Designing a nanobody against a MoaD/ThiS family protein

The target, a MoaD/ThiS family protein from unclassified Chloroflexota: MIFHMTKEDVVHLTVEFTGIAKDIAGQKEILIEMASEDTYHHVVSRLAELYPNLVNILIAPDKKNFLSSNLFIINDEMTEPIFIMDKHPRDGDRLTLLSVMTGG

The starting nanobody, numbered sequentially along the chain: QVQLVESGGGLVQPGGSLRLSCAASGSISGLALIGWYRQAPGEQRESVASMNSRGKPSYADSVKGRFTISRDNAKNTVALQMNSLKPEDTAVYYCHAYEKRGDELFEYWGQGTQVTVSS

The predicted pose of the binder on its target:
């Protein structure tokens, strides 16, 4: 199902990919449009639609959550998905998706 | 390489308090994120609280208002003050950190300290 939003309700979010996710997406970043009422769960679902091959790499099989091994930078602040998934992206936000390696 | 060592766990009655401490072998001011995870028996490990390199804390909803994360750069420690403890807080608590090296993040875990909330 394809869904259209009015200009007044649109939030623009830049998503930057790193590491393997960048290779799979085939680009460094993408600008996506979200509704003002959307949460980061909806952002995950939108990314799963645009990049199905990120499922099980960056995106959990439910297509509503990032895998727990990922971290975000949102406008220069690092955070973990658990702390933001029910929050709403703001217009002009930049989300950088990071993958984690085991230390040592 | 970063090594993390927890202390301060124990047995406490519901409504009690504990303060966990994590000592790091490397400077904590250089870590991208440092904080606490917990794992109850039969459960997946979950993030409880964390602090980024700018000192901004984040908390799981289940602990907001009860737990406080803080750091002391001079002592190279991070602490978790846990107030109003509930039986549901019973878990092994792990100090955890991310170190950013270029475009990569490296993850470090402590050995864990047991917190038991029981009458």
């Amino acid at each position: 199902m394809i869904f259209h939003m009015t200009k007044e309700d649109v939030v623009h979010l830049t998503v930057e990919f790193t590491g393997i996710a960048k290779d799979i997406a085939g680009q460094k970043e993408i600008l996506i449009e979200m509704a003002s009422e959307d949460t980061y769960h909806h952002v995950v679902s939108r990314l799963a639609e645009l990049y199905p091959n990120l499922v099980n790499i960056l995106i959990a099989p439910d297509k509503k959550n990032f895998l727990s091994s990922n971290l975000f930078i949102i406008n220069d602040e690092m955070t973990e998905p658990i702390f933001i998934m029910d929050k709403h992206p703001r217009d002009g936000d930049r989300l950088t998706l990071l993958s984690v390696m085991t230390g040592g | 390489q970063v090594q993390l060592v927890e202390s301060g766990g124990g047995l406490v009655q519901p409504g009690g308090s504990l303060r966990l401490s994590c000592a790091a072998s490397g400077s904590i001011s250089g870590l991208a994120l440092i904080g606490w995870y917990r794992q109850a028996p039969g459960e997946q490990r979950e993030s409880v609280a964390s602090m980024n390199s700018r000192g901004k804390p984040s908390y799981a909803d289940s602990v907001k208002g009860r737990f406080t994360i803080s750091r002391d750069n001079a002592k190279n420690t991070v602490a978790l003050q846990m107030n109003s403890l509930k039986p549901e807080d019973t878990a092994v608590y792990y100090c955890h950190a991310y170190e950013k090296r270029g475009d990569e993040l490296f993850e470090y875990w402590g050995q864990g300290t047991q917190v038991t909330v029981s009458s």

All structures and binding effects here are computed estimates, and none has been tested by experiment.

We begin with Tyr98Leu in the binder's CDR3, where the tyrosine rests against target Leu71 and Val100. Does it make a better binder? Yes, by prediction it does, and this variant becomes the parent. The leucine touches target Ser69 instead, and binder Glu107 gains a hydrogen bond to that serine. Other hydrogen bonds disappear, so the contacts do not clearly explain the gain.

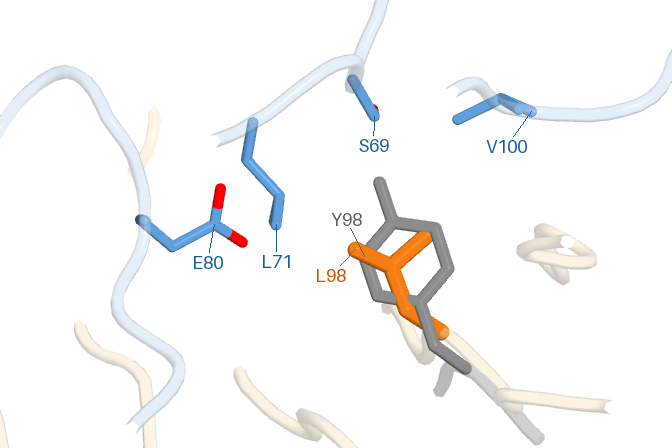
Tyr98Leu beside target Ser69, Leu71, Glu80 and Val100, with the old side chain gray, the new one orange and target residues blue. These views use one predicted model apiece and draw its polar contacts as dashes; only those that persist from model to model count as bonds in the text.

Now take Ala32Leu, Ser58Tyr, Lys100Arg and Glu104Tyr together. On the target, the alanine touches Met78, the serine Phe83, the lysine Ile73 and Leu98, and the glutamate Met101. Do these substitutions make a weaker binder? No, a stronger one is predicted, and we carry all four forward. The pose shifts. Leu32 adds target Glu77, Tyr58 lies against Glu80 and Pro81, Arg100 adds a salt bridge to Asp76, and Tyr104 adds Ser99. Broader packing and the charge pair plausibly help, though we cannot credit any one substitution.

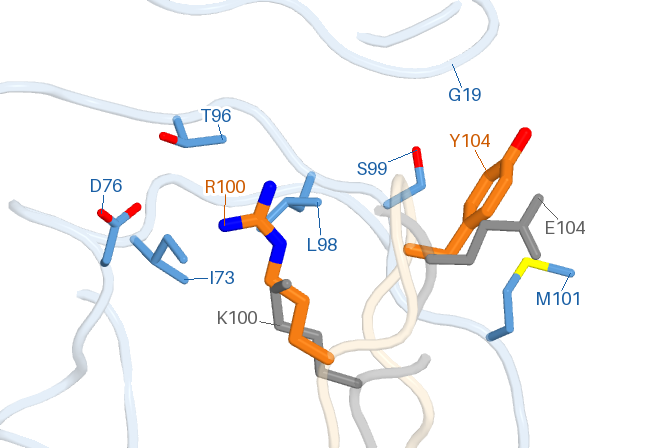
Lys100Arg and Glu104Tyr near target Ile73, Asp76, Leu98, Ser99 and Met101.

Consider Leu32Val, Leu33Phe, Leu98Tyr and Asp103Tyr. In the parent, Leu32 touches target Glu77 and Met78, Leu33 touches Pro81, binder Leu98 now meets Met78, and Asp103 hydrogen-bonds to Thr18 and Gly19. Does this set cost us anything? Yes, a great deal of predicted binding, and we keep the parent. No reliable pose emerges. Three new aromatic rings may crowd the interface, but the culprit is not isolated.

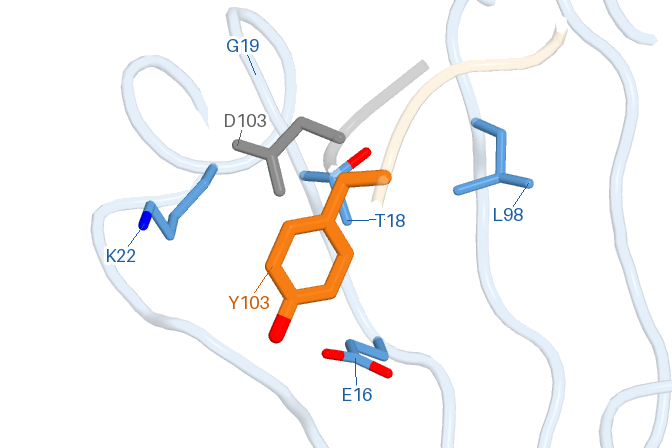
Asp103Tyr near target Thr18, Gly19 and Lys22.

The next variant combines Leu32Thr, Tyr58Arg, Leu105Ala and Tyr108Asn. Leu32 covers target Glu77 and Met78, Tyr58 covers Glu80 and Pro81, Leu105 nestles against Leu71, Leu98 and Val100, and Tyr108 touches Gly103. Is binding better or worse than the parent's? Far worse, as modeled. Ala105 keeps the backbone hydrogen bonds to target Ser99 and Met101 but loses the packing. Thr32 retains only Met78, Arg58 hydrogen-bonds to Thr79, and Asn108 scarcely reaches the target. New polar contacts apparently cannot repay the lost nonpolar surface.

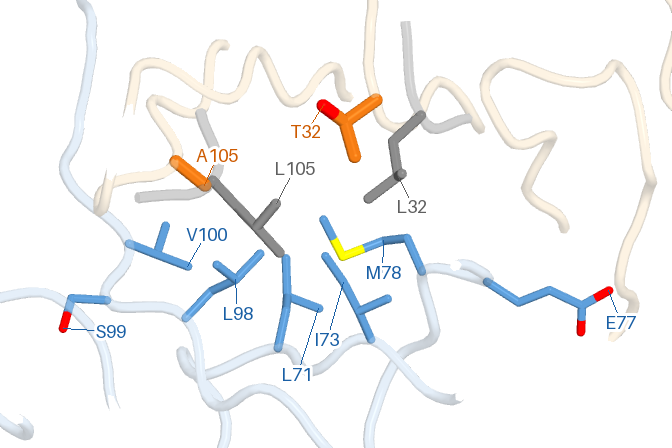
Leu105Ala and Leu32Thr near target Leu71, Glu77, Met78, Leu98 and Val100.

Binder Arg100 lies along target Ile73 and Leu98 and pairs with Asp76. How does Arg100Ser alter the interaction? It is predicted to be greatly diminished, and no dependable pose is found. Serine has neither the length for that packing nor the charge for the salt bridge, which probably explains the result.

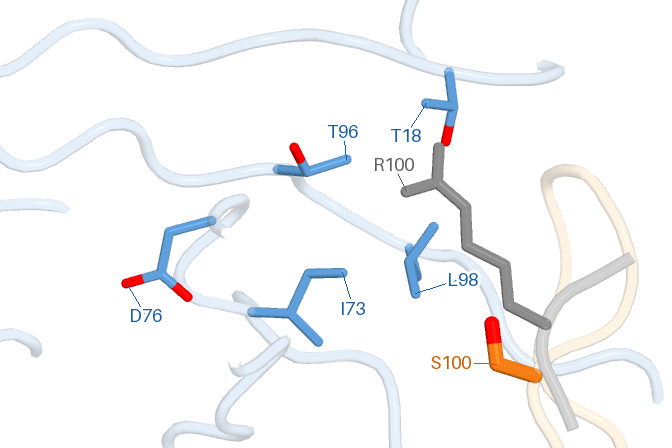
Arg100Ser near target Ile73, Asp76 and Leu98.

Asp103Glu lengthens the binder residue that packs against and hydrogen-bonds to the target's Thr18 and Gly19 loop. Would it hurt the binder's grip? Yes, the expected grip is much weaker. Glutamate keeps those contacts and even forms a salt bridge with target Lys22, but the pose shifts and the binder loses packing on Glu77 and Pro81. The extra methylene may satisfy one site while displacing others.

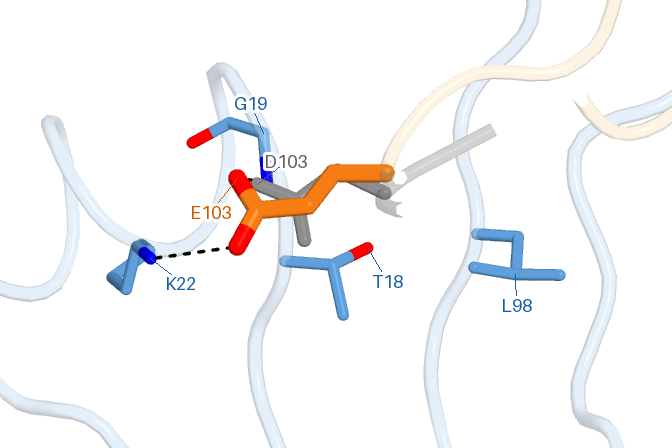
Asp103Glu near target Thr18, Gly19 and Lys22.

Return to binder Arg100, the partner of target Asp76, Ile73 and Leu98. Does Arg100Asp improve the binder? No, it is predicted to be much worse, with no settled pose. Like serine, aspartate is short and lacks a positive charge, and it may also repel Asp76.

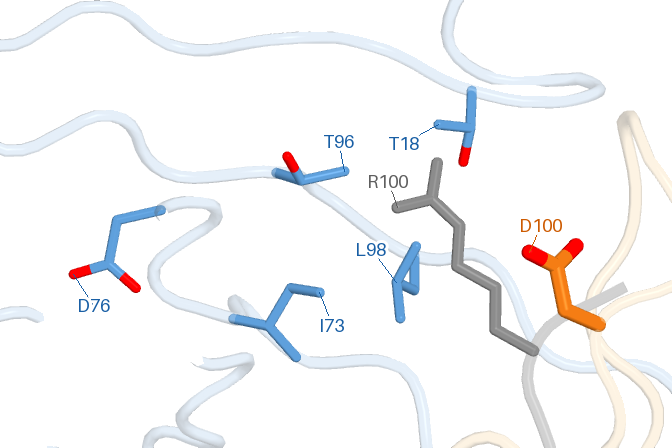
Arg100Asp near target Ile73, Asp76 and Leu98.

Try Ser50Asn, Asp103Pro, Leu105Met and Glu107Gln. Ser50 grazes target Pro81, and Asp103 holds Thr18 and Gly19. Leu105 and Glu107 both touch target Val100 and between them make backbone hydrogen bonds to Ser99, Met101 and Gly103. Is this a weaker binder? Yes, far weaker by prediction, and it has no trustworthy pose. Proline lacks an amide hydrogen and restricts the backbone, so it could disturb CDR3, but the other three remain suspects.

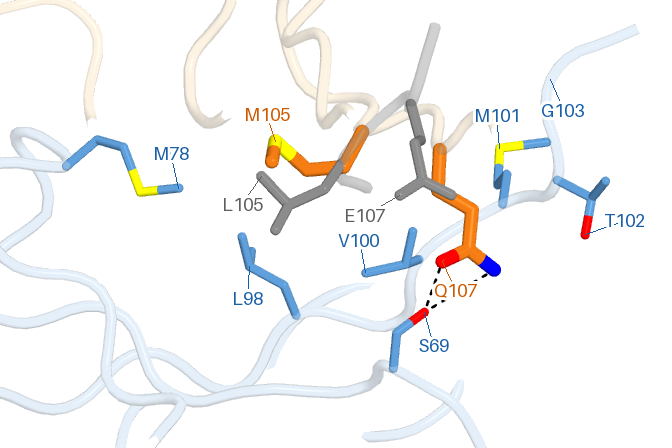
Leu105Met and Glu107Gln near target Leu98, Val100, Met101 and Gly103.

In CDR2, Asn52 hydrogen-bonds to the backbone of target Met78. Does Asn52Gln cost any binding? Yes, the computed loss is large. Glutamine touches target Phe83 instead, and the shifted binder gives up packing on Glu77 and Pro81. The amide is the same, so the bond seems to depend on asparagine's shorter reach.

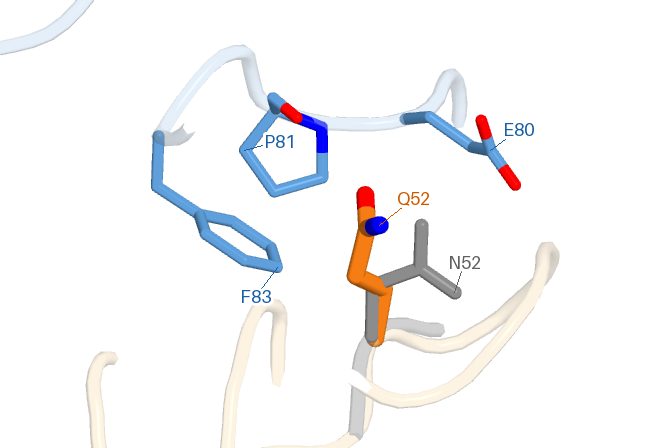
Asn52Gln near target Glu80, Pro81 and Phe83, with the old binder laid onto the new pose.

Binder Tyr104 lies on target Ser99 and Met101. Does Tyr104His leave binding better or worse? Much worse in the prediction, which offers no convincing pose. A smaller, more polar ring may cover the methionine less well.

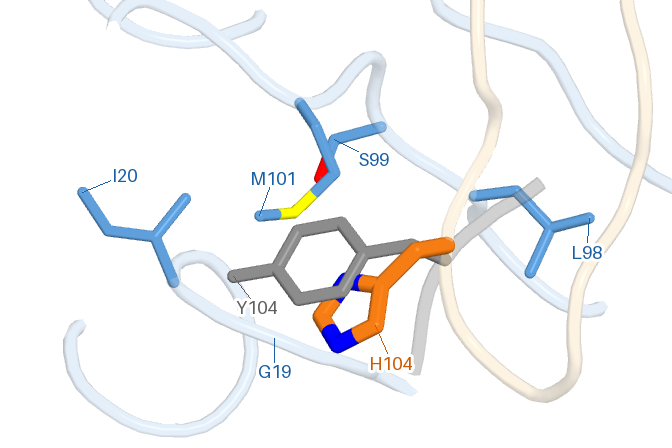
Tyr104His near target Gly19, Ser99 and Met101.

Tyr58Phe removes only a hydroxyl from the CDR2 ring that rests on target Glu80 and Pro81. What happens to the interaction? It is expected to weaken sharply, and the binder cannot be placed with confidence. The hydroxyl has no identified hydrogen bond to the target, so the contacts leave this unexplained.

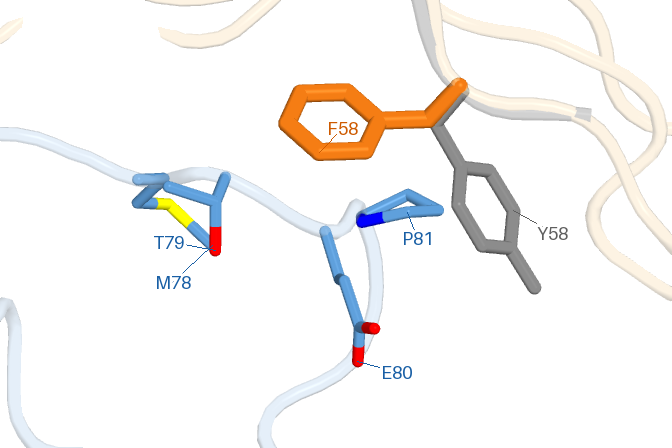
Tyr58Phe near target Glu80 and Pro81, with the variant laid onto the parent's pose.

Binder Leu105 sits among target Leu71, Leu98 and Val100. Would Leu105Trp hurt the grip? Yes, the modeled grip weakens greatly. Tryptophan preserves the backbone hydrogen bonds but loses Leu71, while binder Arg100 leaves target Ile73. Together with the earlier variant containing alanine here, this suggests that the patch rewards fit more than bulk.

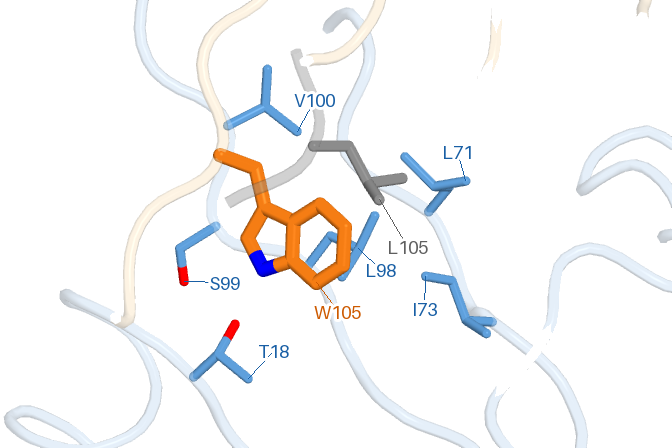
Leu105Trp near target Leu71, Ile73, Leu98 and Val100.

Now combine Leu32Arg, Tyr58Ser, Tyr104Glu and Phe106Trp. On the target, Leu32 touches Glu77 and Met78, Tyr58 touches Glu80 and Pro81, Tyr104 touches Ser99 and Met101, and Phe106 touches Met101 and Gly103. Do we get a better binder? No, a far worse one is predicted, without a credible pose. Removing both tyrosines fits their sensitivity to single substitutions, though all four changes may contribute.

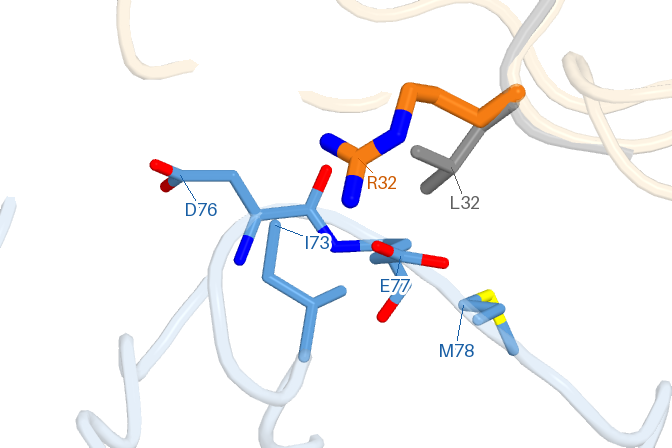
Leu32Arg near target Asp76, Glu77 and Met78, with the variant laid onto the parent's pose.

Asn52Leu puts a nonpolar group of similar size where the binder hydrogen-bonds to the backbone of target Met78. Does it weaken the binder? Yes, severely, according to the prediction. Leucine settles against target Glu80 and Pro81 as the pose shifts. Both it and glutamine lose the Met78 bond, which suggests that this bond helps position the nanobody.

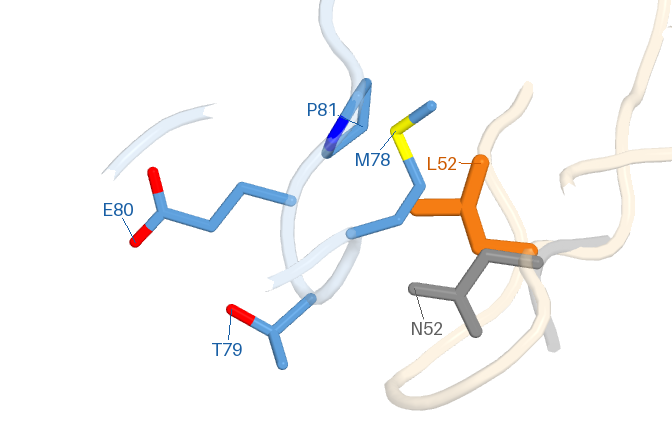
Asn52Leu near target Met78, Glu80 and Pro81, with the old binder laid onto the new pose.

Take Ser50Leu, Arg100His, Asp103Leu and Phe106Trp. Ser50 brushes target Pro81, Arg100 pairs with Asp76, Asp103 binds Thr18 and Gly19, and Phe106 covers Met101 and Gly103. Is there a cost? Yes, predicted binding falls steeply. Leu50 reaches target Phe83, His100 moves to Met78, and Trp106 adds Thr102, while Leu103 hardly meets its loop. The salt bridge and the loop's hydrogen bonds are gone, as is the bond from binder Asn52, and these losses probably outweigh the new packing.

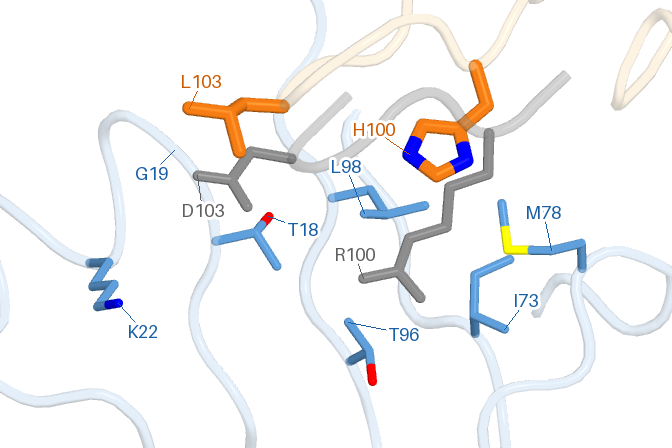
Arg100His and Asp103Leu near target Thr18, Gly19, Ile73 and Met78.

Another variant carries Leu32Arg, Ser50Arg, Gly102Ala and Tyr104Phe. Leu32 lies on target Glu77 and Met78, and Tyr104 on Ser99 and Met101, while Ser50 and Gly102 only skim Pro81 and Leu98, respectively. Better or worse than the parent? Far worse, as computed, and no firm pose appears. The arginines may be hard to accommodate, or CDR3 may need its flexible glycine or tyrosine hydroxyl; we cannot tell which.

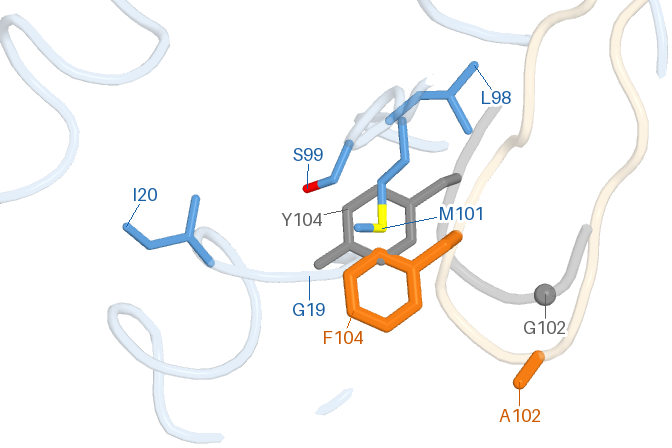
Tyr104Phe and Gly102Ala near target Leu98, Ser99 and Met101.

Leu98Tyr, on its own, restores the binder's original residue where leucine now touches target Met78. How does it change the interaction? The predicted interaction is enhanced, and this variant becomes the parent. Tyrosine spans target Met78 and Val100, and binder Leu32 trades target Glu77 for Ile73. The ring plausibly bridges two nonpolar surfaces in the shifted pose. Leucine was favored in the starting design, so the preference here seems to depend on the surrounding residues.

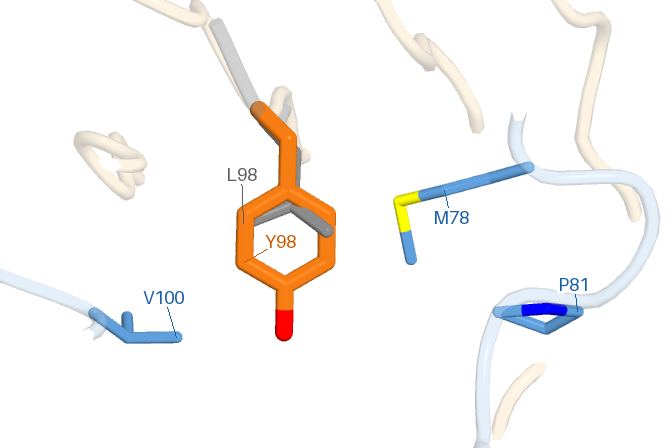
Leu98Tyr near target Met78, Pro81 and Val100.

Binder Tyr108 rests on target Gly103. Would Tyr108Leu hurt the grip? Yes, a much weaker grip is expected, and the parent stays. Leucine makes no lasting target contact, and binder Leu33 and Ser47 come away from target Pro81. A flat ring probably suits the exposed glycine backbone better than a branched chain does.

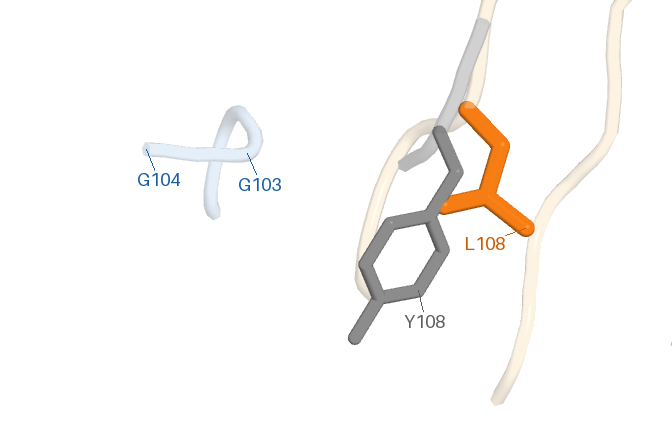
Tyr108Leu near target Gly103 and Gly104.

The best design overall carries Ala32Leu, Ser58Tyr, Lys100Arg and Glu104Tyr, with tyrosine back at position 98. It has a confidently modeled interface and is predicted to bind far better than the start.

Its sequence: QVQLVESGGGLVQPGGSLRLSCAASGSISGLLLIGWYRQAPGEQRESVASMNSRGKPYYADSVKGRFTISRDNAKNTVALQMNSLKPEDTAVYYCHAYERRGDYLFEYWGQGTQVTVSS

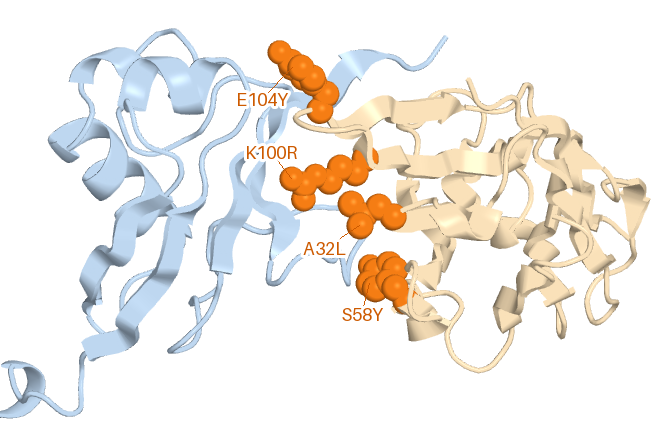
The final complex, with the target pale blue, the binder pale orange and side chains that differ from the start as orange spheres.

So what does this target want? The predictions favor a CDR3 that runs along the target's Ser99 to Gly103 stretch, held by backbone hydrogen bonds from binder Leu105 and Glu107. Around those bonds they favor fitted packing: leucine at binder position 105 against target Leu71 and Val100, aromatic rings at 104, 106 and 108 over Met101 and Gly103, and, in this setting, tyrosine at 98 across Met78 and Val100. Binder Leu32, Leu33 and Tyr58 extend the cover over target Ile73, Met78 and Pro81.

The favored polar anchors have particular lengths: binder Arg100 for target Asp76, Asn52 for the Met78 backbone, and Asp103 for Thr18, Gly19 and, in the final model, Lys22. The predictions argue against shortening Arg100 or reversing its charge, lengthening Asn52 or Asp103, making position 52 nonpolar, enlarging Leu105, or replacing the tyrosines at 58, 104 and 108, even where a substitution looks conservative.